Scientist: What is the target, and where does the binder sit? The target sequence is: MSLWSRAGSGEHVYREWPDEDHAVVYDAASGSTHLVELLGMEVLQLLESSPRTPAEIAEVLAARFDEQDGPAIVEYIKTTLLQLQDAGLVVSKSL
The starting design, an 83-residue minibinder, is: GEKLVEFPVIVFKDGKPVAIRRRRLPESEFKNPQFPFLKIPREEIPEGEKLVYAFPDGKTFAVVKRSGNIVTYKLLPEEEALQ

Predicted complex (target, then binder):
Amino acid sequence: MSLWSRAGSGEHVYREWPDEDHAVVYDAASGSTHLVELLGMEVLQLLESSPRTPAEIAEVLAARFDEQDGPAIVEYIKTTLLQLQDAGLVVSKSL
Amino acid sequence: GEKLVEFPVIVFKDGKPVAIRRRRLPESEFKNPQFPFLKIPREEIPEGEKLVYAFPDGKTFAVVKRSGNIVTYKLLPEEEALQ
């Protein structure tokens, strides 16, 4: 089981567009800009408020998915978190 | 506006420049090069490659890469971008 949190403490600037399936986060500390899918943006914004496990993230986002897709949703969240980690936006630690 | 700007794009693979391509993007997306919101389609950025977009000012470069579905870029001067 892993606990995920936002990387660093610097300012993040988020921007979304109507009718777009991607959004942007600018990380002022690194100077990097990331173009992310809307699910990734929601995950990142949840982690701004508190660290969470993939299951906890999936519970918050459950309304976006069918109930029978539960285990697949958790795996999709884990994949999304790994991509965000590769971009330097989130970190994890084992519990 | 809607004016398209042509960019030379240097492609790096395994730390070495391997190609120069050209891209056309709307000029309005580069109006503020210090903090542009570039919407570079991820299908134009192969995984495992580093792309360097040269801005029209001749001094600013966008270093662009992709990890899965995430496109990341950073604005750097030439010396840092081409390392």

Colleague: It is an HPr-rel-A system PqqD family protein from Rhodoferax koreense, and the sequence may be only one domain of it. The modelled site combines strands (Val13 to Arg15, Val24 to Tyr26, Gly31 to Glu37) with a helix around Gln83 to Ala87. The binder's last strand runs beside the target's: binder Val71 and Tyr73 make backbone hydrogen bonds with target Leu35 and Thr33. Binder Phe35 and Phe37 cover nonpolar and aromatic residues nearby. All the structures are models, and every ranking comes from computed interface scores, not from experiments.

Scientist: Take the starting design as the parent. What do asparagine 32 to aspartate, serine 67 to arginine and tyrosine 73 to leucine do together?

Colleague: Predicted binding is weaker, so the parent stays. Arg67 turns a hydrogen bond to target Asp86 into a salt bridge, but Leu73 keeps only the backbone bond with Thr33 and loses the tyrosine's packing there. Binder Arg42 also loses its salt bridge with Glu37. These losses may outweigh the gain, though the mutations can't be separated. Residue 32 has no steady contact either way.

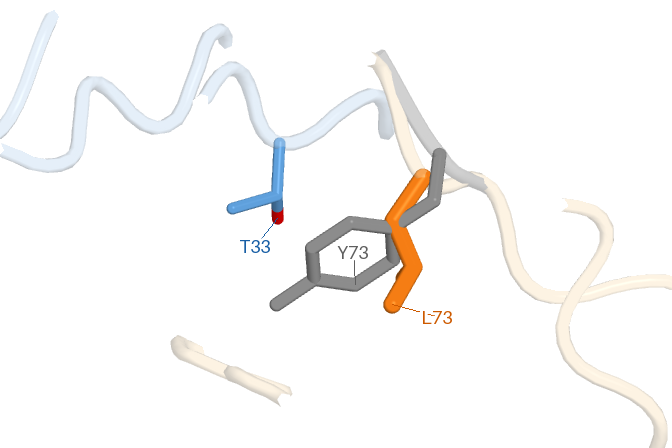
Close-up of tyrosine 73 to leucine, with the old side chain gray, the new one orange and target Thr33 blue. Throughout, dashed lines are the polar contacts of just the one model drawn; the text counts only contacts that most of the models share.

Scientist: On the same parent, what about phenylalanine 35 to isoleucine, arginine 42 to lysine, asparagine 69 to histidine and tyrosine 73 to histidine?

Colleague: This design ranks about level with the parent, which is kept. Ile35 loses Phe35's packing on Val13 and Tyr26, and Lys42 keeps only a faint touch on His22. His69 still hydrogen-bonds to Glu37, and His73 still pairs with Thr33 and packs on it. Those two retained contacts may help offset the losses.

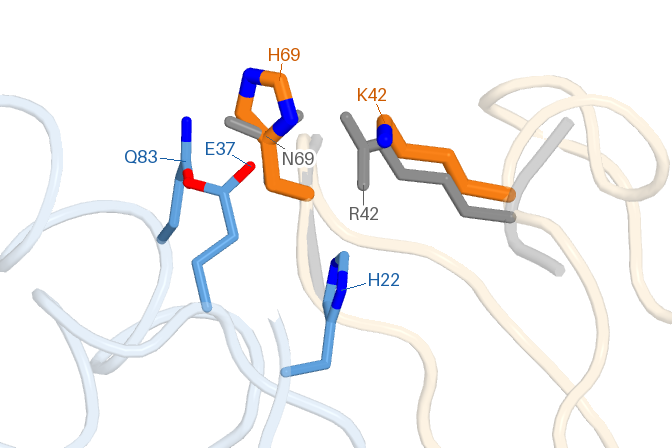
Close-up of asparagine 69 to histidine and arginine 42 to lysine, with target His22, Glu37 and Gln83.

Scientist: And phenylalanine 37 to tyrosine with serine 67 to lysine?

Colleague: There is no real change in predicted binding, and the parent remains. Tyr37 still packs on Trp17 and Val24, though not on Arg15. Lys67 swaps serine's hydrogen bond to Asp86 for packing against it. Both swaps probably suit their surroundings: one keeps an aromatic ring, the other puts positive charge near an acid.

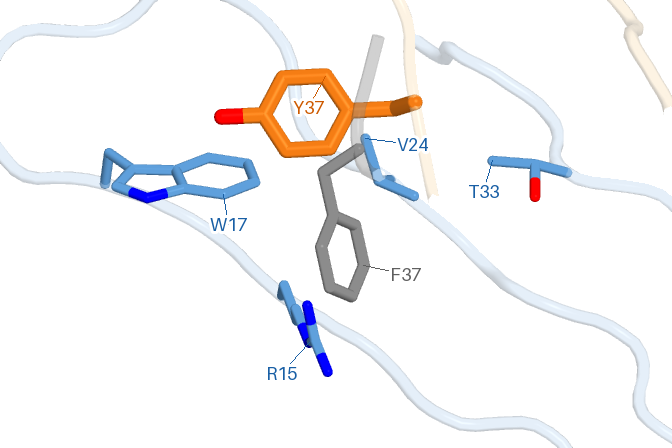
Close-up of phenylalanine 37 to tyrosine, with target Arg15, Trp17, Val24 and Thr33.

Scientist: What if tyrosine 73 and lysine 74 both become leucine?

Colleague: A large predicted loss; the parent stands. In the parent, Lys74's side chain hydrogen-bonds to the backbone of Ser30 and packs on Gly31, while Tyr73 covers Thr33. The model of the double mutant settles on no reliable bound arrangement. Leucine's side chain can't replace lysine's hydrogen bond, which may contribute.

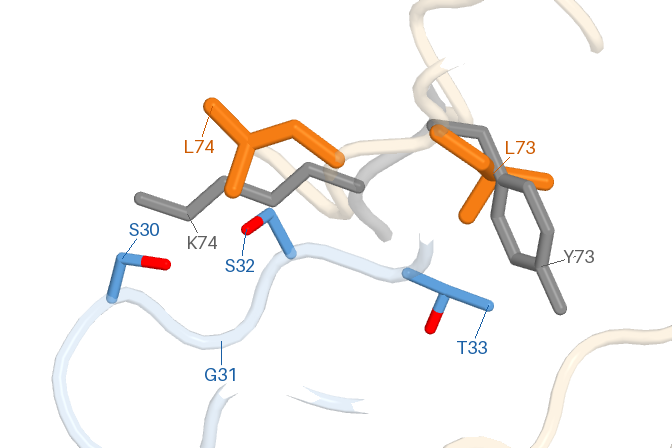
Close-up of tyrosine 73 to leucine and lysine 74 to leucine, with target Ser30, Gly31, Ser32 and Thr33.

Scientist: Next come phenylalanine 37 to aspartate, lysine 39 to glutamine and tyrosine 73 to glutamate. How do they fare?

Colleague: The design is expected to be a much weaker binder, and it isn't carried forward. Phe37 had packed on Arg15, Trp17 and Val24, and Lys39 had paired with Glu20. No trustworthy complex is predicted for the variant. A likely factor is that small, charged aspartate is a poor stand-in for a ring against Trp17 and Val24.

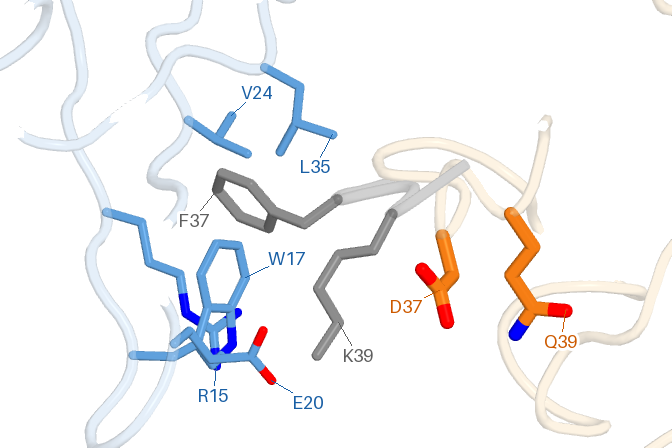
Close-up of phenylalanine 37 to aspartate and lysine 39 to glutamine, laid onto the parent's pose, with target Arg15, Trp17, Glu20, Val24 and Leu35.

Scientist: Now arginine 24 to glutamate, isoleucine 45 to methionine and tyrosine 73 to leucine?

Colleague: It ranks lower than the parent, which is retained. Residues 24 and 45 make no steady target contact before or after. Leu73 again keeps the backbone bond but not the packing on Thr33, and Arg42 again loses Glu37. That makes Leu73 a suspect in this setting, not a proven cause.

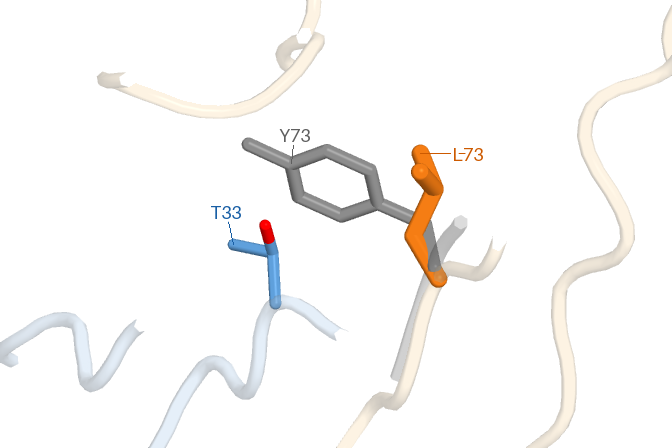
Close-up of tyrosine 73 to leucine, with target Thr33.

Scientist: How about phenylalanine 37 to isoleucine, lysine 39 to isoleucine, isoleucine 70 to tryptophan and tyrosine 73 to asparagine?

Colleague: Predicted binding is far weaker, and the parent is unchanged. Ile70 had filled a nonpolar patch formed by Val36, Leu84 and Ala87, beside Gln83. With these four mutations the bound pose is no longer predicted with confidence. Tryptophan may be too bulky for that patch, but losing Lys39's charge near Glu20 could matter too.

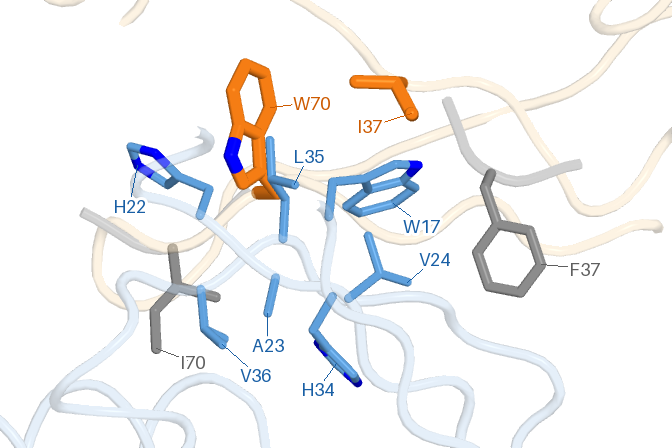
Close-up of isoleucine 70 to tryptophan and phenylalanine 37 to isoleucine, laid onto the parent's pose, with target Trp17, His22, Ala23, Val24, His34, Leu35 and Val36.

Scientist: And asparagine 69 to leucine with tyrosine 73 to phenylalanine?

Colleague: Together they are predicted to diminish binding greatly, so the parent holds. Asn69 hydrogen-bonds to Glu37, something leucine's side chain can't do; that is a plausible part of the loss. Phe73 keeps a ring, yet the model gives no dependable pose from which to judge it.

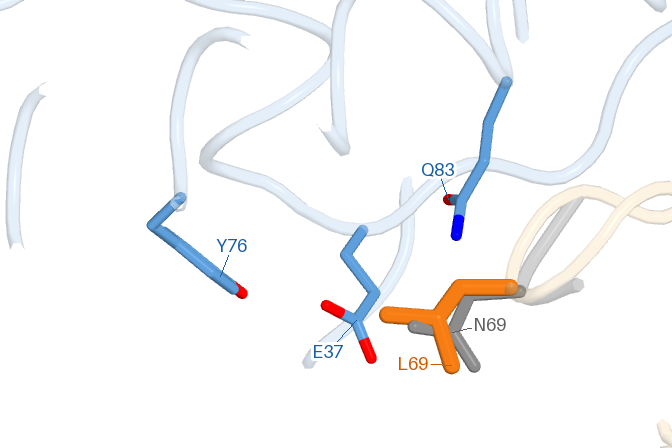
Close-up of asparagine 69 to leucine, with target Glu37, Tyr76 and Gln83.

Scientist: What do asparagine 32 to aspartate, phenylalanine 35 to tryptophan, proline 41 to leucine and serine 67 to arginine do?

Colleague: Predicted binding is stronger, and all four mutations enter the new parent. Trp35 reaches Arg15 and Val24 as well as Val13 and Tyr26, Leu41 now packs on Leu35, and Arg67 forms a salt bridge with Asp86. Elsewhere, Lys39 loses Glu20 and Arg42 trades Glu37 for Asp21. Wider nonpolar cover is a reasonable explanation, but no single mutation can be credited.

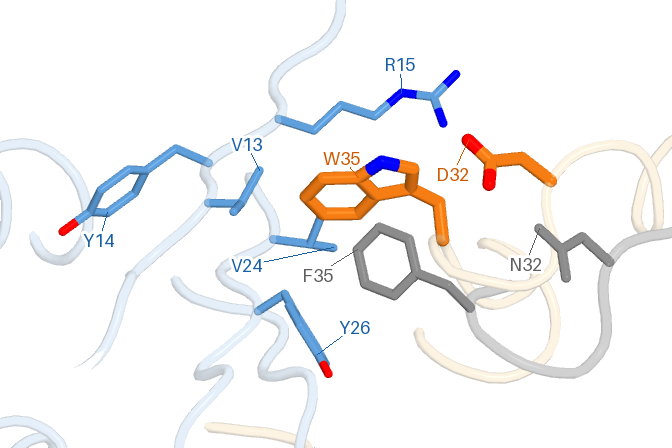
Close-up of phenylalanine 35 to tryptophan and asparagine 32 to aspartate, with the old binder laid onto the new pose and target Val13, Tyr14, Arg15, Val24 and Tyr26.

Scientist: From that parent, what about tryptophan 35 back to phenylalanine, phenylalanine 37 to leucine and tyrosine 73 to leucine?

Colleague: This design ranks higher and becomes the parent with all three mutations. Phe35 keeps every contact Trp35 had and adds Thr33. Residue 37 no longer has a steady contact, before or after, and Leu73 keeps its backbone bond. Gln34 gains a backbone hydrogen bond to Thr33 and packs on Tyr26, which may help. So Leu73 is acceptable in this context, whatever its part in the earlier losses.

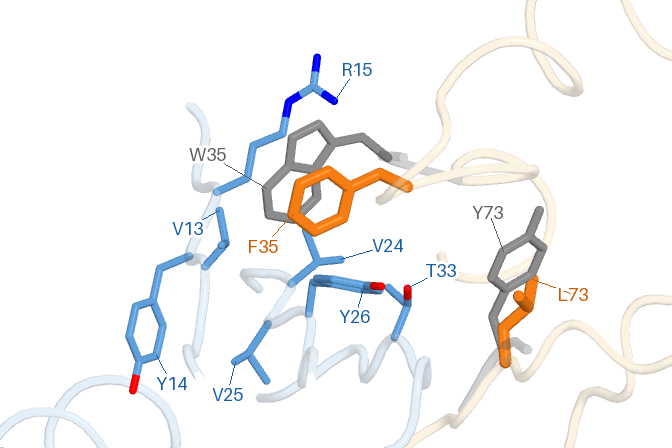
Close-up of tryptophan 35 to phenylalanine and tyrosine 73 to leucine, with target Val13, Tyr14, Arg15, Val24, Val25, Tyr26 and Thr33.

Scientist: Then glutamine 34 to tyrosine, leucine 38 to valine, arginine 42 to glutamine and glycine 68 to asparagine?

Colleague: Predicted binding is essentially unchanged, so none is carried forward. Tyr34 adds packing on Val13, Val38 still covers Trp17 and Val24, and Asn68 packs on Gln83. Against that, Gln42 gives up a salt bridge with Glu20, as a neutral side chain must. Gains and losses may roughly cancel.

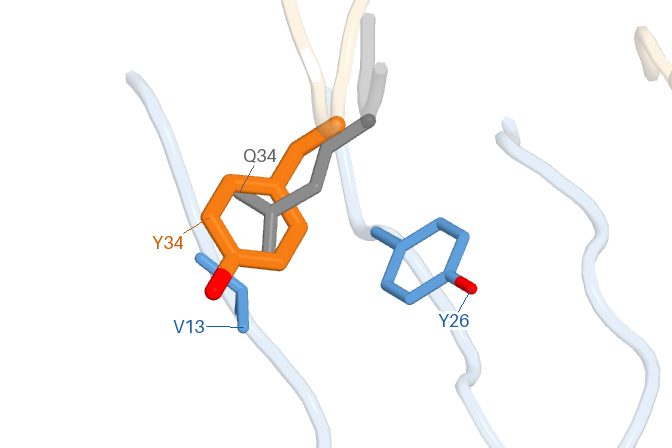
Close-up of glutamine 34 to tyrosine, with target Val13 and Tyr26.

Scientist: What about leucine 41 to glutamate, isoleucine 45 to valine, arginine 67 to lysine and lysine 74 to glutamate?

Colleague: A steep predicted loss, and the parent stays. Glu41 drops Leu41's packing on Thr33, Lys67 packs on Asp86 without the salt bridge, and Gln34 loses its contacts with Thr33 and Tyr26. Residue 74 only grazes Ser30 to Ser32 either way. A charged side chain probably fits poorly where Leu41 sat, though the cause isn't isolated.

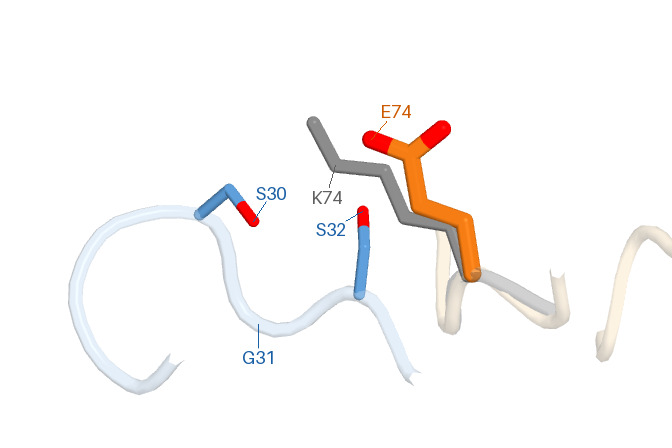
Close-up of lysine 74 to glutamate, with target Ser30, Gly31 and Ser32.

Scientist: And phenylalanine 35 to isoleucine, leucine 38 to aspartate, leucine 41 to tryptophan and arginine 42 to lysine?

Colleague: It is expected to be a far weaker binder; the parent is kept. Phe35 and Leu38 together cover Val13, Trp17, Val24 and Tyr26, and the variant has no convincing predicted pose. Putting a charged aspartate against Trp17 and Val24 is a likely problem.

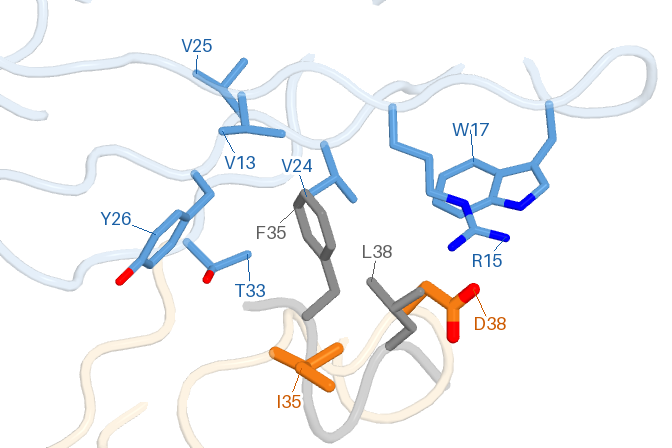
Close-up of phenylalanine 35 to isoleucine and leucine 38 to aspartate, with target Val13, Arg15, Trp17, Val24, Val25, Tyr26 and Thr33.

Scientist: Try phenylalanine 35 to methionine, leucine 38 to lysine, leucine 41 to tryptophan and leucine 73 to valine?

Colleague: The design ranks much lower, and the parent survives. Lys38 gains a salt bridge with Glu20, Trp41 packs on His22 and Leu35, and Val73 keeps the backbone bond. But Met35 touches only Trp17, abandoning Phe35's five contacts. Losing that aromatic anchor may outweigh the new contacts.

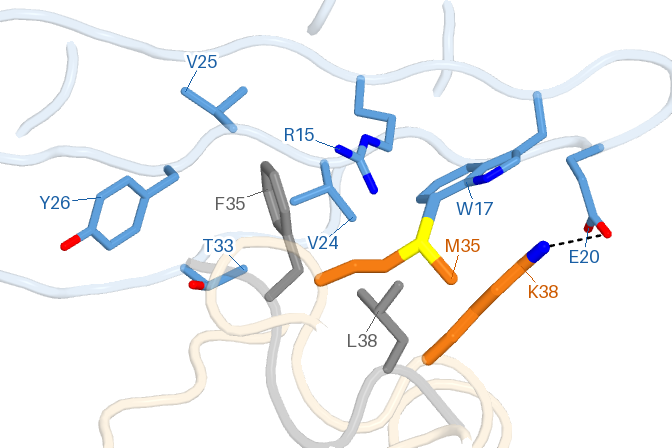
Close-up of phenylalanine 35 to methionine and leucine 38 to lysine, with target Arg15, Trp17, Glu20, Val24, Val25, Tyr26 and Thr33.

Scientist: What happens with leucine 41, leucine 73 and lysine 74 all to phenylalanine, plus glycine 68 to alanine?

Colleague: Predicted binding drops sharply, leaving the parent in place. The model finds no firm bound arrangement, so the contacts can't show which mutation matters. Three added rings bring considerable bulk, which may be hard to fit.

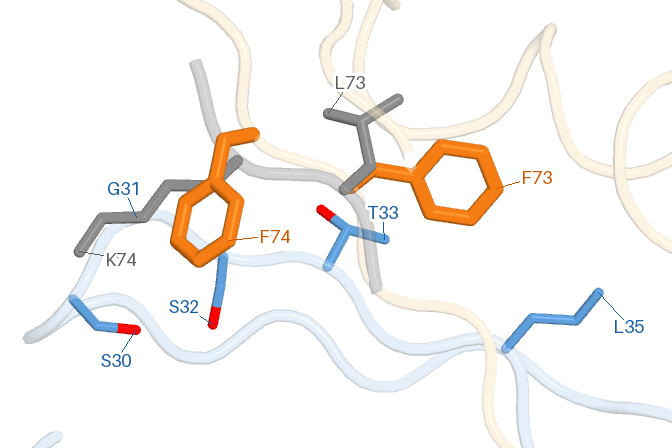
Close-up of leucine 73 to phenylalanine and lysine 74 to phenylalanine, with target Ser30, Gly31, Ser32, Thr33 and Leu35.

Scientist: And tyrosine 53 to phenylalanine with alanine 54 to valine?

Colleague: The pair is predicted to boost binding, and both mutations join the parent. Neither residue has a steady target contact before or after, so the interface doesn't explain the gain. Both become more nonpolar, which might help the binder's own packing, but that is only a guess.

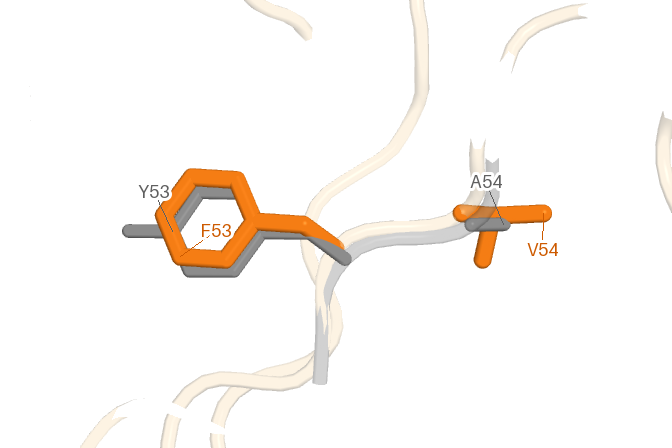
Close-up of tyrosine 53 to phenylalanine and alanine 54 to valine, with no target residue close enough to be drawn.

Scientist: Which design is best overall?

Colleague: This last one, which ranks far above the starting design in the predictions. Its sequence is: GEKLVEFPVIVFKDGKPVAIRRRRLPESEFKDPQFPLLKILREEIPEGEKLVFVFPDGKTFAVVKRRGNIVTLKLLPEEEALQ

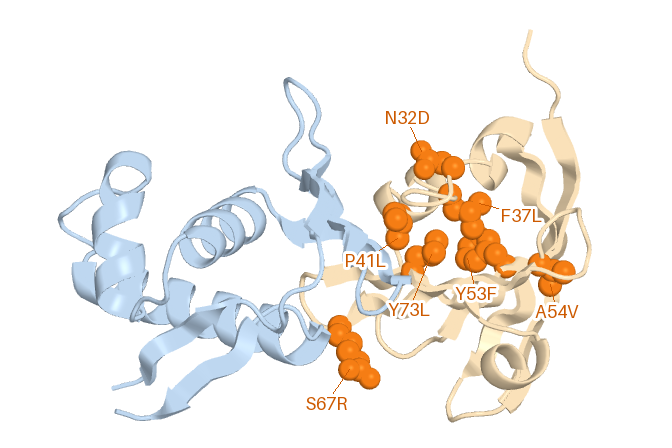
The whole final complex, with the target pale blue, the binder pale orange and the side chains that differ from the start as orange spheres.

Scientist: So what does this target want from a binder?

Colleague: The predictions favor an aromatic residue at 35, over Val13, Val24 and Tyr26. Isoleucine there was tolerated once, but it and methionine also appear in designs with large losses. At 38, a nonpolar side chain suits Trp17 and Val24; leucine and valine both serve, while aspartate and lysine occur only in much weaker designs. Leucine is the safest choice at 41, since glutamate, tryptophan and phenylalanine all came with heavy losses.

Keep Ile70 against Val36, Leu84 and Ala87, and a polar residue at 69 near Glu37. Positive charge at 67 faces Asp86, and arginine is in the best design. Arg42 can pair with Glu20, though replacements were sometimes tolerated. At 73, the backbone pairing with Thr33 matters more consistently than any one side chain: leucine does well only in the later context. Avoid acids against the nonpolar patch, and be wary of replacing Lys74. Most mutations were tested in groups, so these are leanings, not rules.